# Editing a nanobody against UPF0235 protein ENN38_01150

The target is UPF0235 protein ENN38_01150 from Actinomycetota.

Target sequence: MLDIKEHKSGIVLPIYVQIRSSRAGISEVAKDCLKIRVCSLAKEGKANRETVKILAKLFKVPKSKISILSGETARHKRILIQDVSKDYILMILEKYVFL

Starting nanobody, numbered sequentially along the chain: DVQLVESGGGLVQAGGSLRVSCAASGRTFSDLIMGWFRQAPGKEREFVAAIGAYSGITYYADSVKGRFTISRDSAKNTVYLQMNSLKPEDTAVYYCAARYPYSSVNFNRPSGVDYWGQGTQVTVSS

Computed backbone of the complex, before any changes:
Amino acid sequence: MLDIKEHKSGIVLPIYVQIRSSRAGISEVAKDCLKIRVCSLAKEGKANRETVKILAKLFKVPKSKISILSGETARHKRILIQDVSKDYILMILEKYVFL
Amino acid sequence: DVQLVESGGGLVQAGGSLRVSCAASGRTFSDLIMGWFRQAPGKEREFVAAIGAYSGITYYADSVKGRFTISRDSAKNTVYLQMNSLKPEDTAVYYCAARYPYSSVNFNRPSGVDYWGQGTQVTVSS
Repeated sequence: MLDIKEHKSGIVLPIYVQIRSSRAGISEVAKDCLKIRVCSLAKEGKANRETVKILAKLFKVPKSKISILSGETARHKRILIQDVSKDYILMILEKYVFL
Repeated sequence: DVQLVESGGGLVQAGGSLRVSCAASGRTFSDLIMGWFRQAPGKEREFVAAIGAYSGITYYADSVKGRFTISRDSAKNTVYLQMNSLKPEDTAVYYCAARYPYSSVNFNRPSGVDYWGQGTQVTVSS
């Protein structure tokens, strides 16, 4: 089961980011993390900004409610998403599994 | 681990209705995508229907759309398949199936199923 942790202000989502992809977006809902593809290179924090943009669009929340708790320079990251429940996140990811 | 027990199978005349049930025990029922597969003699196990744990989304094989309805009761840890307008070609062993919501395997393939029931026989006479 994807390890989504409750946080006092929202949830913590484990992700893996693959850079230099030909298509941006969700690549897989995996057992241990949500796998994201970004077109950006690792330089100048562009991959992180693109990751936040993708997550904001996926979960329909403002970018300002999404922050990187750990792994800012690593492909494995822990993401805080504020003001959402674990059940809401799982509902959205489950819809993706059915597509 | 999860255990799945089907019930409600039997013999029914063509055009009739039957409801099969699947009771889940063990791990949290609320986390799993639940569904039904069926296997007719000499054929491969085929997808019938699925229902999401969190989204409530239902999905049906084309052969059963409009005739079958899947539902779940989280309080009873039970999933149901209401089968209406039954045809002789619906005759099969019906298997309850459960899976984690991972996208690595298509939800409608037997290889994507994490837990199987033992099956219940449904026979539709002409």

All structures and effects of sequence changes described here are inferred from computational predictions, not measured.

## Step 1

Here Tyr54Ser + Pro101Asn + Ser104Thr is examined. Predicted binding is greatly diminished, so the starting design stays. Originally, the binder's Tyr54 in CDR2 lies against the target's helical Asp87, Leu90, Met91 and Glu94, while Pro101 in CDR3 touches target Met1. The variant has no reliable pose, but serine probably leaves much of that helical surface uncovered.

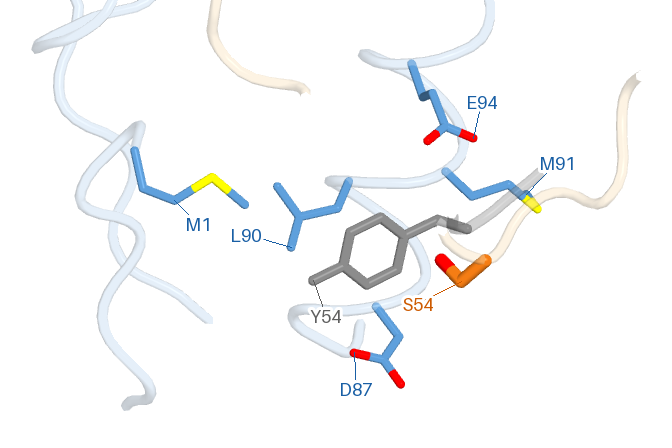
Tyr54Ser overlaid on the earlier pose near target Leu90, Met91 and Glu94, with the old side chain gray, the new one orange and target residues blue. Only one of the repeated predictions is pictured each time, with dashes for its possible hydrogen bonds; the text goes by what most predictions agree on, which may be fewer bonds.

## Step 2

Introducing Tyr54Phe + Pro101Met + Tyr102Thr greatly increases predicted affinity, making this the best design so far. Phe54 keeps tyrosine's contacts except Asp87. Where proline touched target Met1, the longer Met101 reaches Leu90, Leu93, Glu94 and Val97, plausibly burying a largely hydrophobic patch.

Tyr102 hydrogen-bonded to the backbone of target Met1; Thr102 bonds to that of Val29 instead. The binder also gains a hydrogen bond from Ser104 to target Glu28 and a salt bridge from Asp114 to target Lys31. The three edits share the credit.

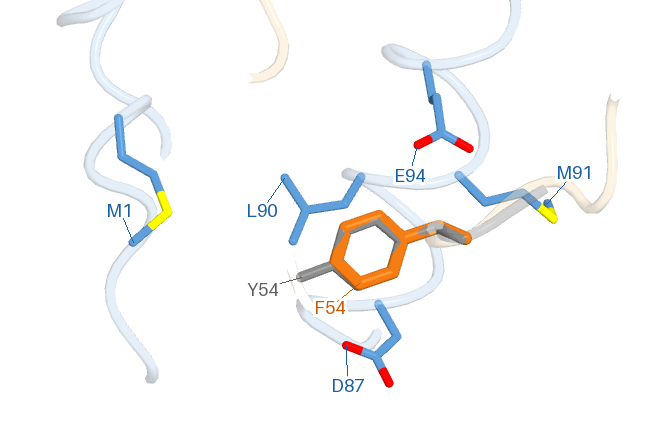
Tyr54Phe beside target Asp87, Leu90, Met91 and Glu94.

## Step 3

Next to the best design so far, the Ser55Thr + Ser103Arg + Ser104Asn variant is predicted to bind far worse and is discarded. All three binder serines form hydrogen bonds: Ser55 with target Glu94, Ser103 with the Val29 backbone and Ser104 with Glu28. Larger residues may not fit these close approaches, though no dependable pose emerges to show it.

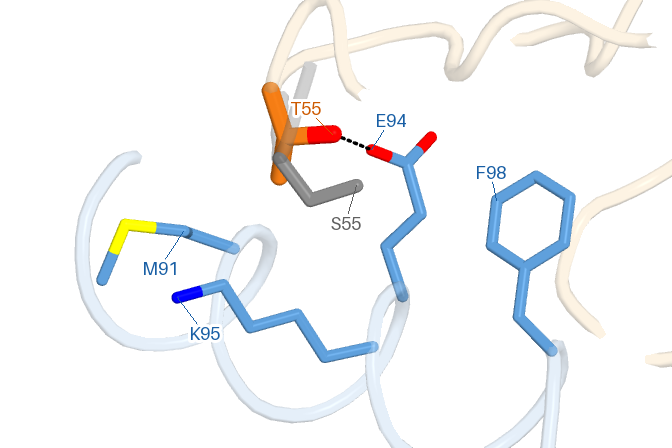
Ser55Thr near target Met91, Glu94, Lys95 and Phe98.

## Step 4

For this binder, Ile33Lys + Ser55Phe + Phe107Gly severely hinders predicted binding and is dropped. The binder's Ile33 in CDR1 and Phe107 in CDR3 both rest against target Phe98. The edits put a charge beside that ring, remove an aromatic partner and delete the Ser55 hydroxyl near Glu94. Any could matter, and the variant's placement is too uncertain to tell.

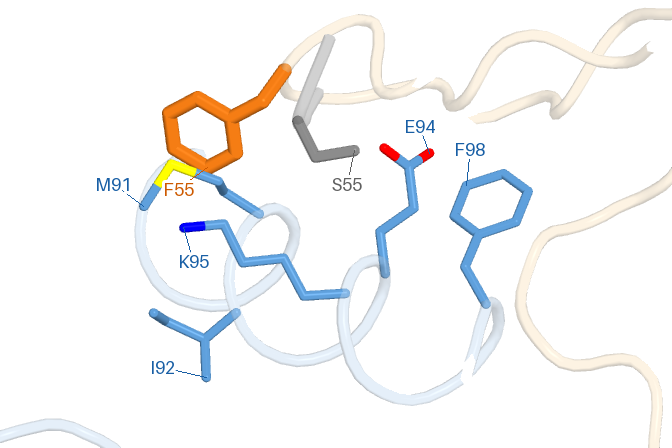
Ser55Phe overlaid on the earlier pose near target Glu94, Lys95 and Phe98.

## Step 5

The next edits are Phe54Tyr + Met101Asn + Val113Ile. Modelled binding is diminished, and none is kept. Asn101 hydrogen-bonds to target Glu94 but gives up methionine's contacts with Leu90, Leu93 and Val97, suggesting that a polar bond poorly replaces hydrophobic packing here. Tyr54 trades target Met91 for Met1, and the binder's Thr102 and Ser104 lose their hydrogen bonds. Neither residue at 113 makes lasting contact.

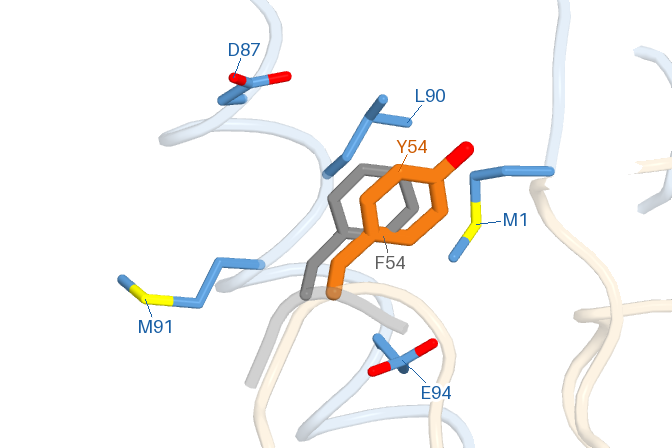
Phe54Tyr with target Met1, Leu90, Met91 and Glu94.

## Step 6

Introducing Ala53His + Ile57Arg + Met101Ile sharply decreases predicted affinity, so the best design so far is unchanged. His53 preserves the backbone bond to target Glu94. Arg57 loses isoleucine's contact with Phe98 and only grazes the like-charged Lys95. Ile101 misses Leu93 and Val97, perhaps because it branches close to the backbone. Despite new contacts elsewhere, binder Thr102 and Ser103 each lose a bond to the target's Val29 backbone.

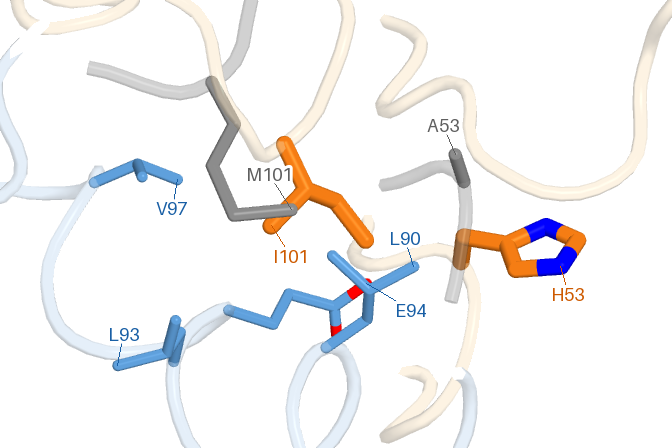
Met101Ile and Ala53His with target Leu90, Leu93, Glu94 and Val97.

## Step 7

The Phe54Trp + Met101Leu + Ser111Asp variant is predicted to bind better and becomes the best design so far. Trp54 retains phenylalanine's contacts and adds target Met1 and Asp87. Leu101 exchanges Leu90 for Val29 while keeping Leu93, Glu94 and Val97, so it spans the target's strand and helix. Broader packing plausibly explains the gain. Asp111 is carried along, though like serine it has no persistent target contact.

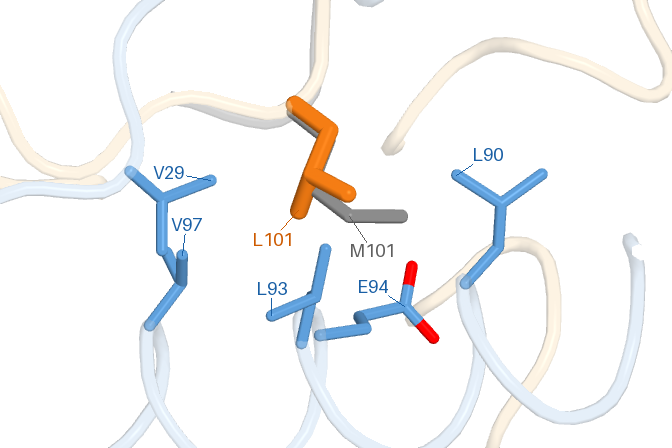
Met101Leu among target Val29, Leu90, Leu93, Glu94 and Val97.

## Step 8

Leu101Thr + Thr102Ser + Phe107Tyr strongly hinders modelled binding and is set aside. Ser102 keeps threonine's contacts with target Val29 and Lys31, and Tyr107 still meets Phe98. The visible loss is at binder position 101, where threonine touches only Val97. Its short, polar side chain is the likeliest cause, although that edit is not isolated.

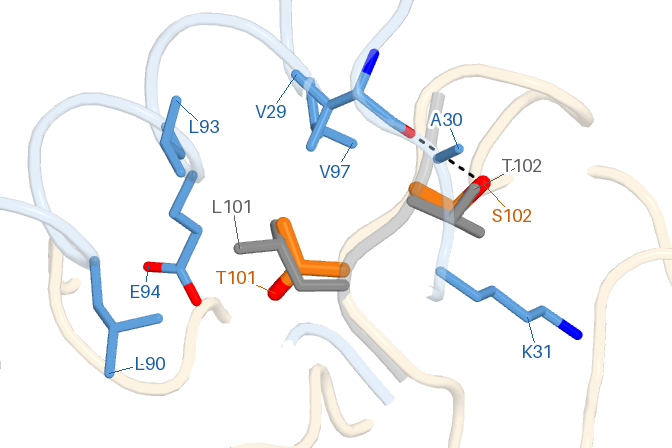
Leu101Thr and Thr102Ser near target Val29, Lys31, Leu93 and Val97.

## Step 9

Here Ile57Ser + Tyr59Ile, both in CDR2, is examined. Predicted binding is enhanced, and this becomes the best design so far. Ser57 gives up target Lys95 but stays against Phe98. Ile59 now joins it on that ring, whereas tyrosine had no lasting contact, and binder Phe107 gains target Val97. The smaller residues may let the binder close more snugly around this end of the helix.

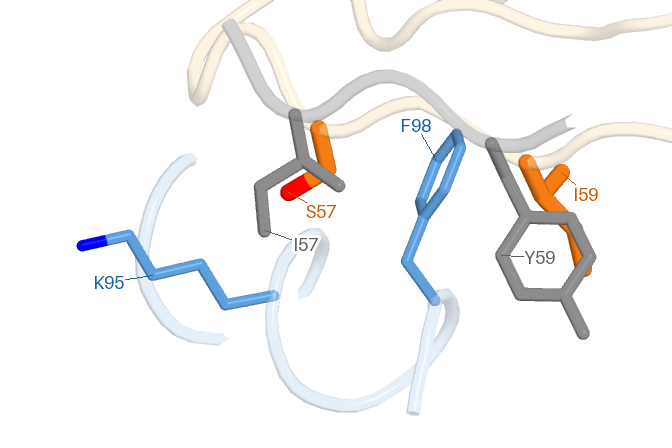
Ile57Ser and Tyr59Ile beside target Lys95 and Phe98.

## Step 10

Introducing Gly52Ser + Ala53Gly + Ser104Tyr greatly lowers expected affinity, and the edits are rejected. Beforehand, binder Gly52 skims target Glu94 and Phe98, the Ala53 backbone bonds to Glu94, and Ser104 bonds to Glu28. Added bulk at 52 or 104, or extra flexibility at 53, could disturb this fit, but there is no trustworthy pose to check.

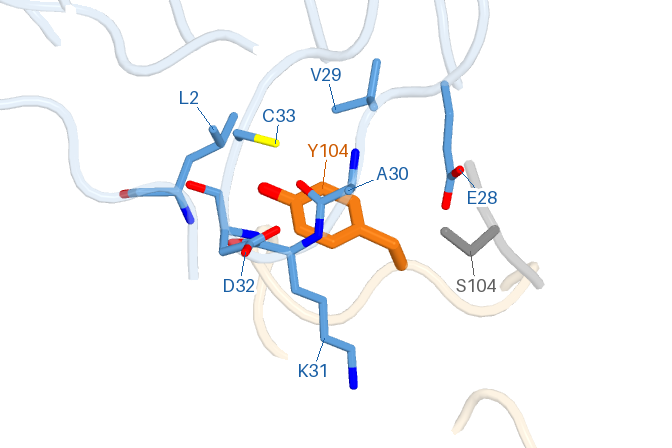
Ser104Tyr overlaid on the earlier pose near target Glu28, Val29 and Lys31.

## Step 11

Compared with the best design so far, the Leu101Ser + Ser104Arg variant is predicted to bind far worse and is not kept. The binder docks differently. Ser101 loses leucine's packing on target Val29, Glu94 and Val97 and merely brushes Phe98. Arg104 might be expected to pair with serine's partner Glu28, but instead bonds to the backbones of Ile26 and Val97, close to the target's positively charged Arg37.

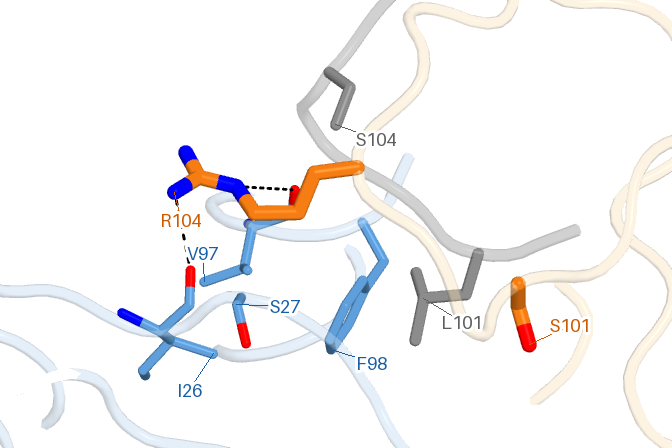
Ser104Arg and Leu101Ser, with the old binder overlaid on the new pose, near target Ile26, Ser27, Val97 and Phe98.

## Step 12

For this binder, Trp54Tyr + Leu101Pro + Thr102Tyr greatly hinders predicted binding, so these returns to starting residues are dropped. Tyr54 touches the same target residues as tryptophan, but Pro101 scarcely reaches Val29 and Val97. Tyr102 bonds to the backbone of Met1 rather than Val29. The binder's Ser104 and Asp114 lose their links to target Glu28 and Lys31, undoing gains from step 2.

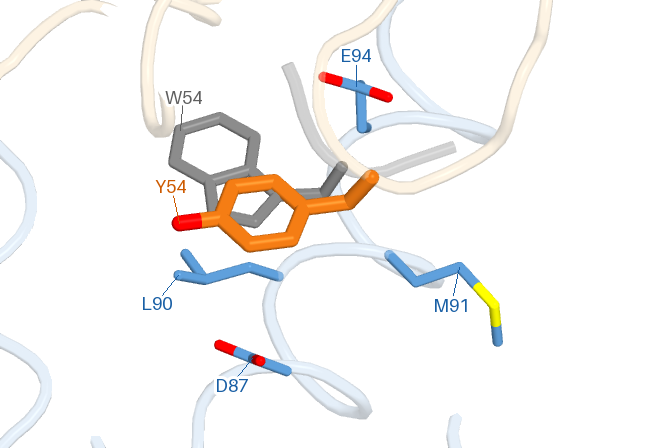
Trp54Tyr against target Asp87, Leu90, Met91 and Glu94.

## Step 13

Next comes Trp54Leu + Thr102Tyr + Phe107Tyr. Computed binding is greatly diminished, and the variant is discarded. Leu54 covers less of the target helix, packing only against Leu90 and Met91. Tyr107 loses Phe98 and hardly meets Val97. With Tyr102, the threonine bond to target Val29 disappears, along with a Ser103 bond to that residue and the links to Glu28 and Lys31.

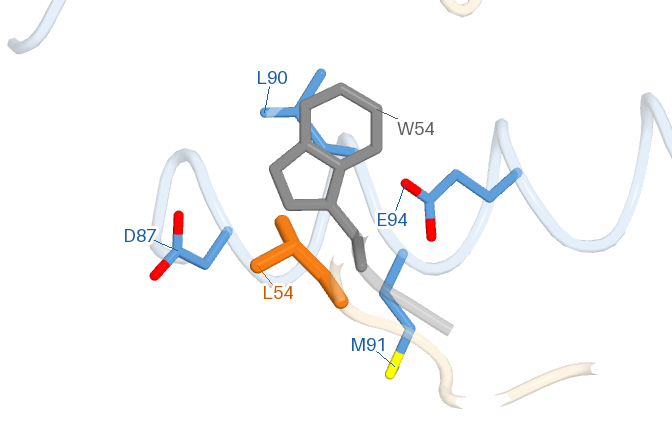
Trp54Leu near target Asp87, Leu90, Met91 and Glu94.

## Step 14

Introducing Trp54Tyr + Thr102Tyr sharply decreases predicted affinity, and neither edit is retained. Binder Leu101 is untouched here, so these two edits suffice for a large loss. Tyr54 lacks tryptophan's contact with target Asp87. Tyr102 rests on Ala30 and Lys31 without bonding to Val29, and the Ser104 and Asp114 links vanish again. Every Tyr102 design lacks those links, suggesting that the ring keeps CDR3 from settling along the target strand.

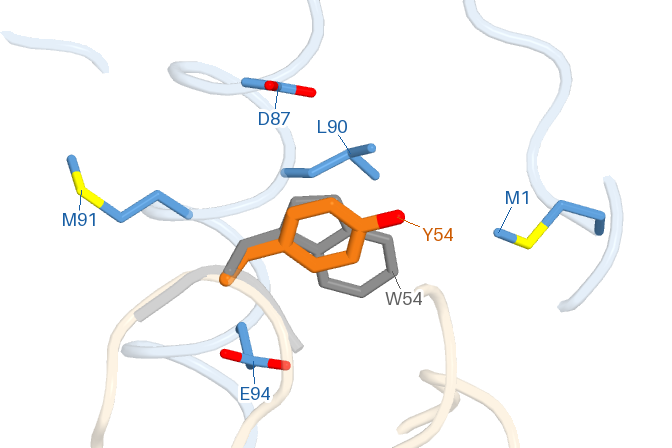
Trp54Tyr with target Met1, Asp87, Leu90, Met91 and Glu94.

## Step 15

Against the best design so far, the Asp31Ser + Ser57Tyr + Leu101Val variant is predicted to bind far worse and is abandoned. The edits shorten binder residue 31 beside target Met1, enlarge 57 beside Phe98 and shorten 101 between Val29 and Val97. Valine may lack leucine's reach, but without a credible pose the cause remains open.

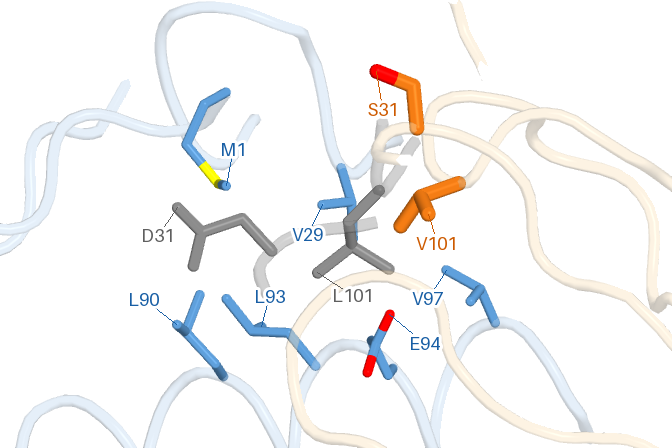
Leu101Val and Asp31Ser near target Met1, Val29, Glu94 and Val97.

## Step 16

Ser57Asp + Ser104Met + Phe107Ser strongly hinders expected binding and is not adopted. Asp57 keeps its contact with target Phe98 and gains a salt bridge to Lys95. However, Met104 touches Glu28 without serine's hydrogen bond, and Ser107 loses phenylalanine's packing on Val97 and Phe98. These losses apparently outweigh the new charge pair.

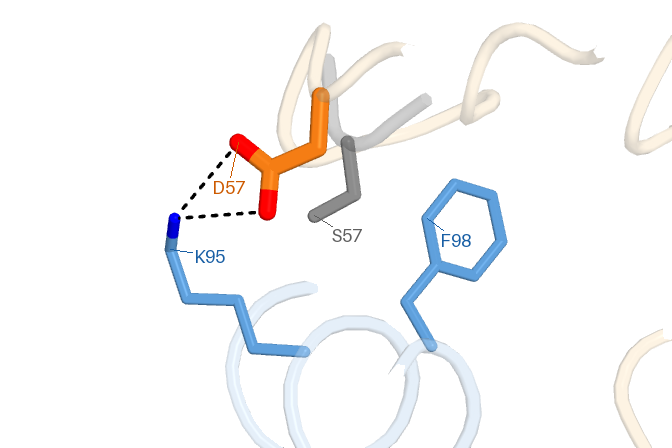
Ser57Asp beside target Lys95 and Phe98.

## The final design

The best design overall comes from step 9 and carries Tyr54Trp + Ile57Ser + Tyr59Ile + Pro101Leu + Tyr102Thr + Ser111Asp. It has a confidently modelled interface and is predicted to bind far better than the starting nanobody.

Final sequence: DVQLVESGGGLVQAGGSLRVSCAASGRTFSDLIMGWFRQAPGKEREFVAAIGAWSGSTIYADSVKGRFTISRDSAKNTVYLQMNSLKPEDTAVYYCAARYLTSSVNFNRPDGVDYWGQGTQVTVSS

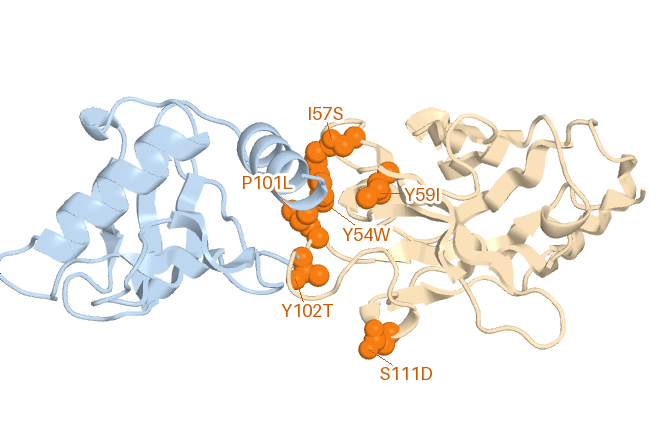
The final complex, with the target pale blue, the binder pale orange and side chains that differ from the start as orange spheres.

## What this target wants from a binder

Because edits came in groups, the preferences at individual positions are inferences. Along the target helix, the predictions favor hydrophobic coverage. That means tryptophan or phenylalanine at binder position 54 over Leu90 and Met91, leucine or methionine at 101 against Val97, and Ile33, Ile59 and Phe107 around Phe98, with a small serine at 57. The binder's backbone at 53 to 55 and the Ser55 hydroxyl hold target Glu94.

Along the target strand, they favor small hydroxyl-bearing residues: binder Thr102 and Ser103 bonding to the Val29 backbone, and Ser104 to Glu28. Binder Asp114 pairs with neighboring target Lys31.

The predictions disfavor short, polar or beta-branched residues at 101, tyrosine at 102, larger replacements for the serines at 55, 103 and 104, and loss of the ring at 107. Variants that gain a polar bond while giving up hydrophobic packing also fare worse in the models.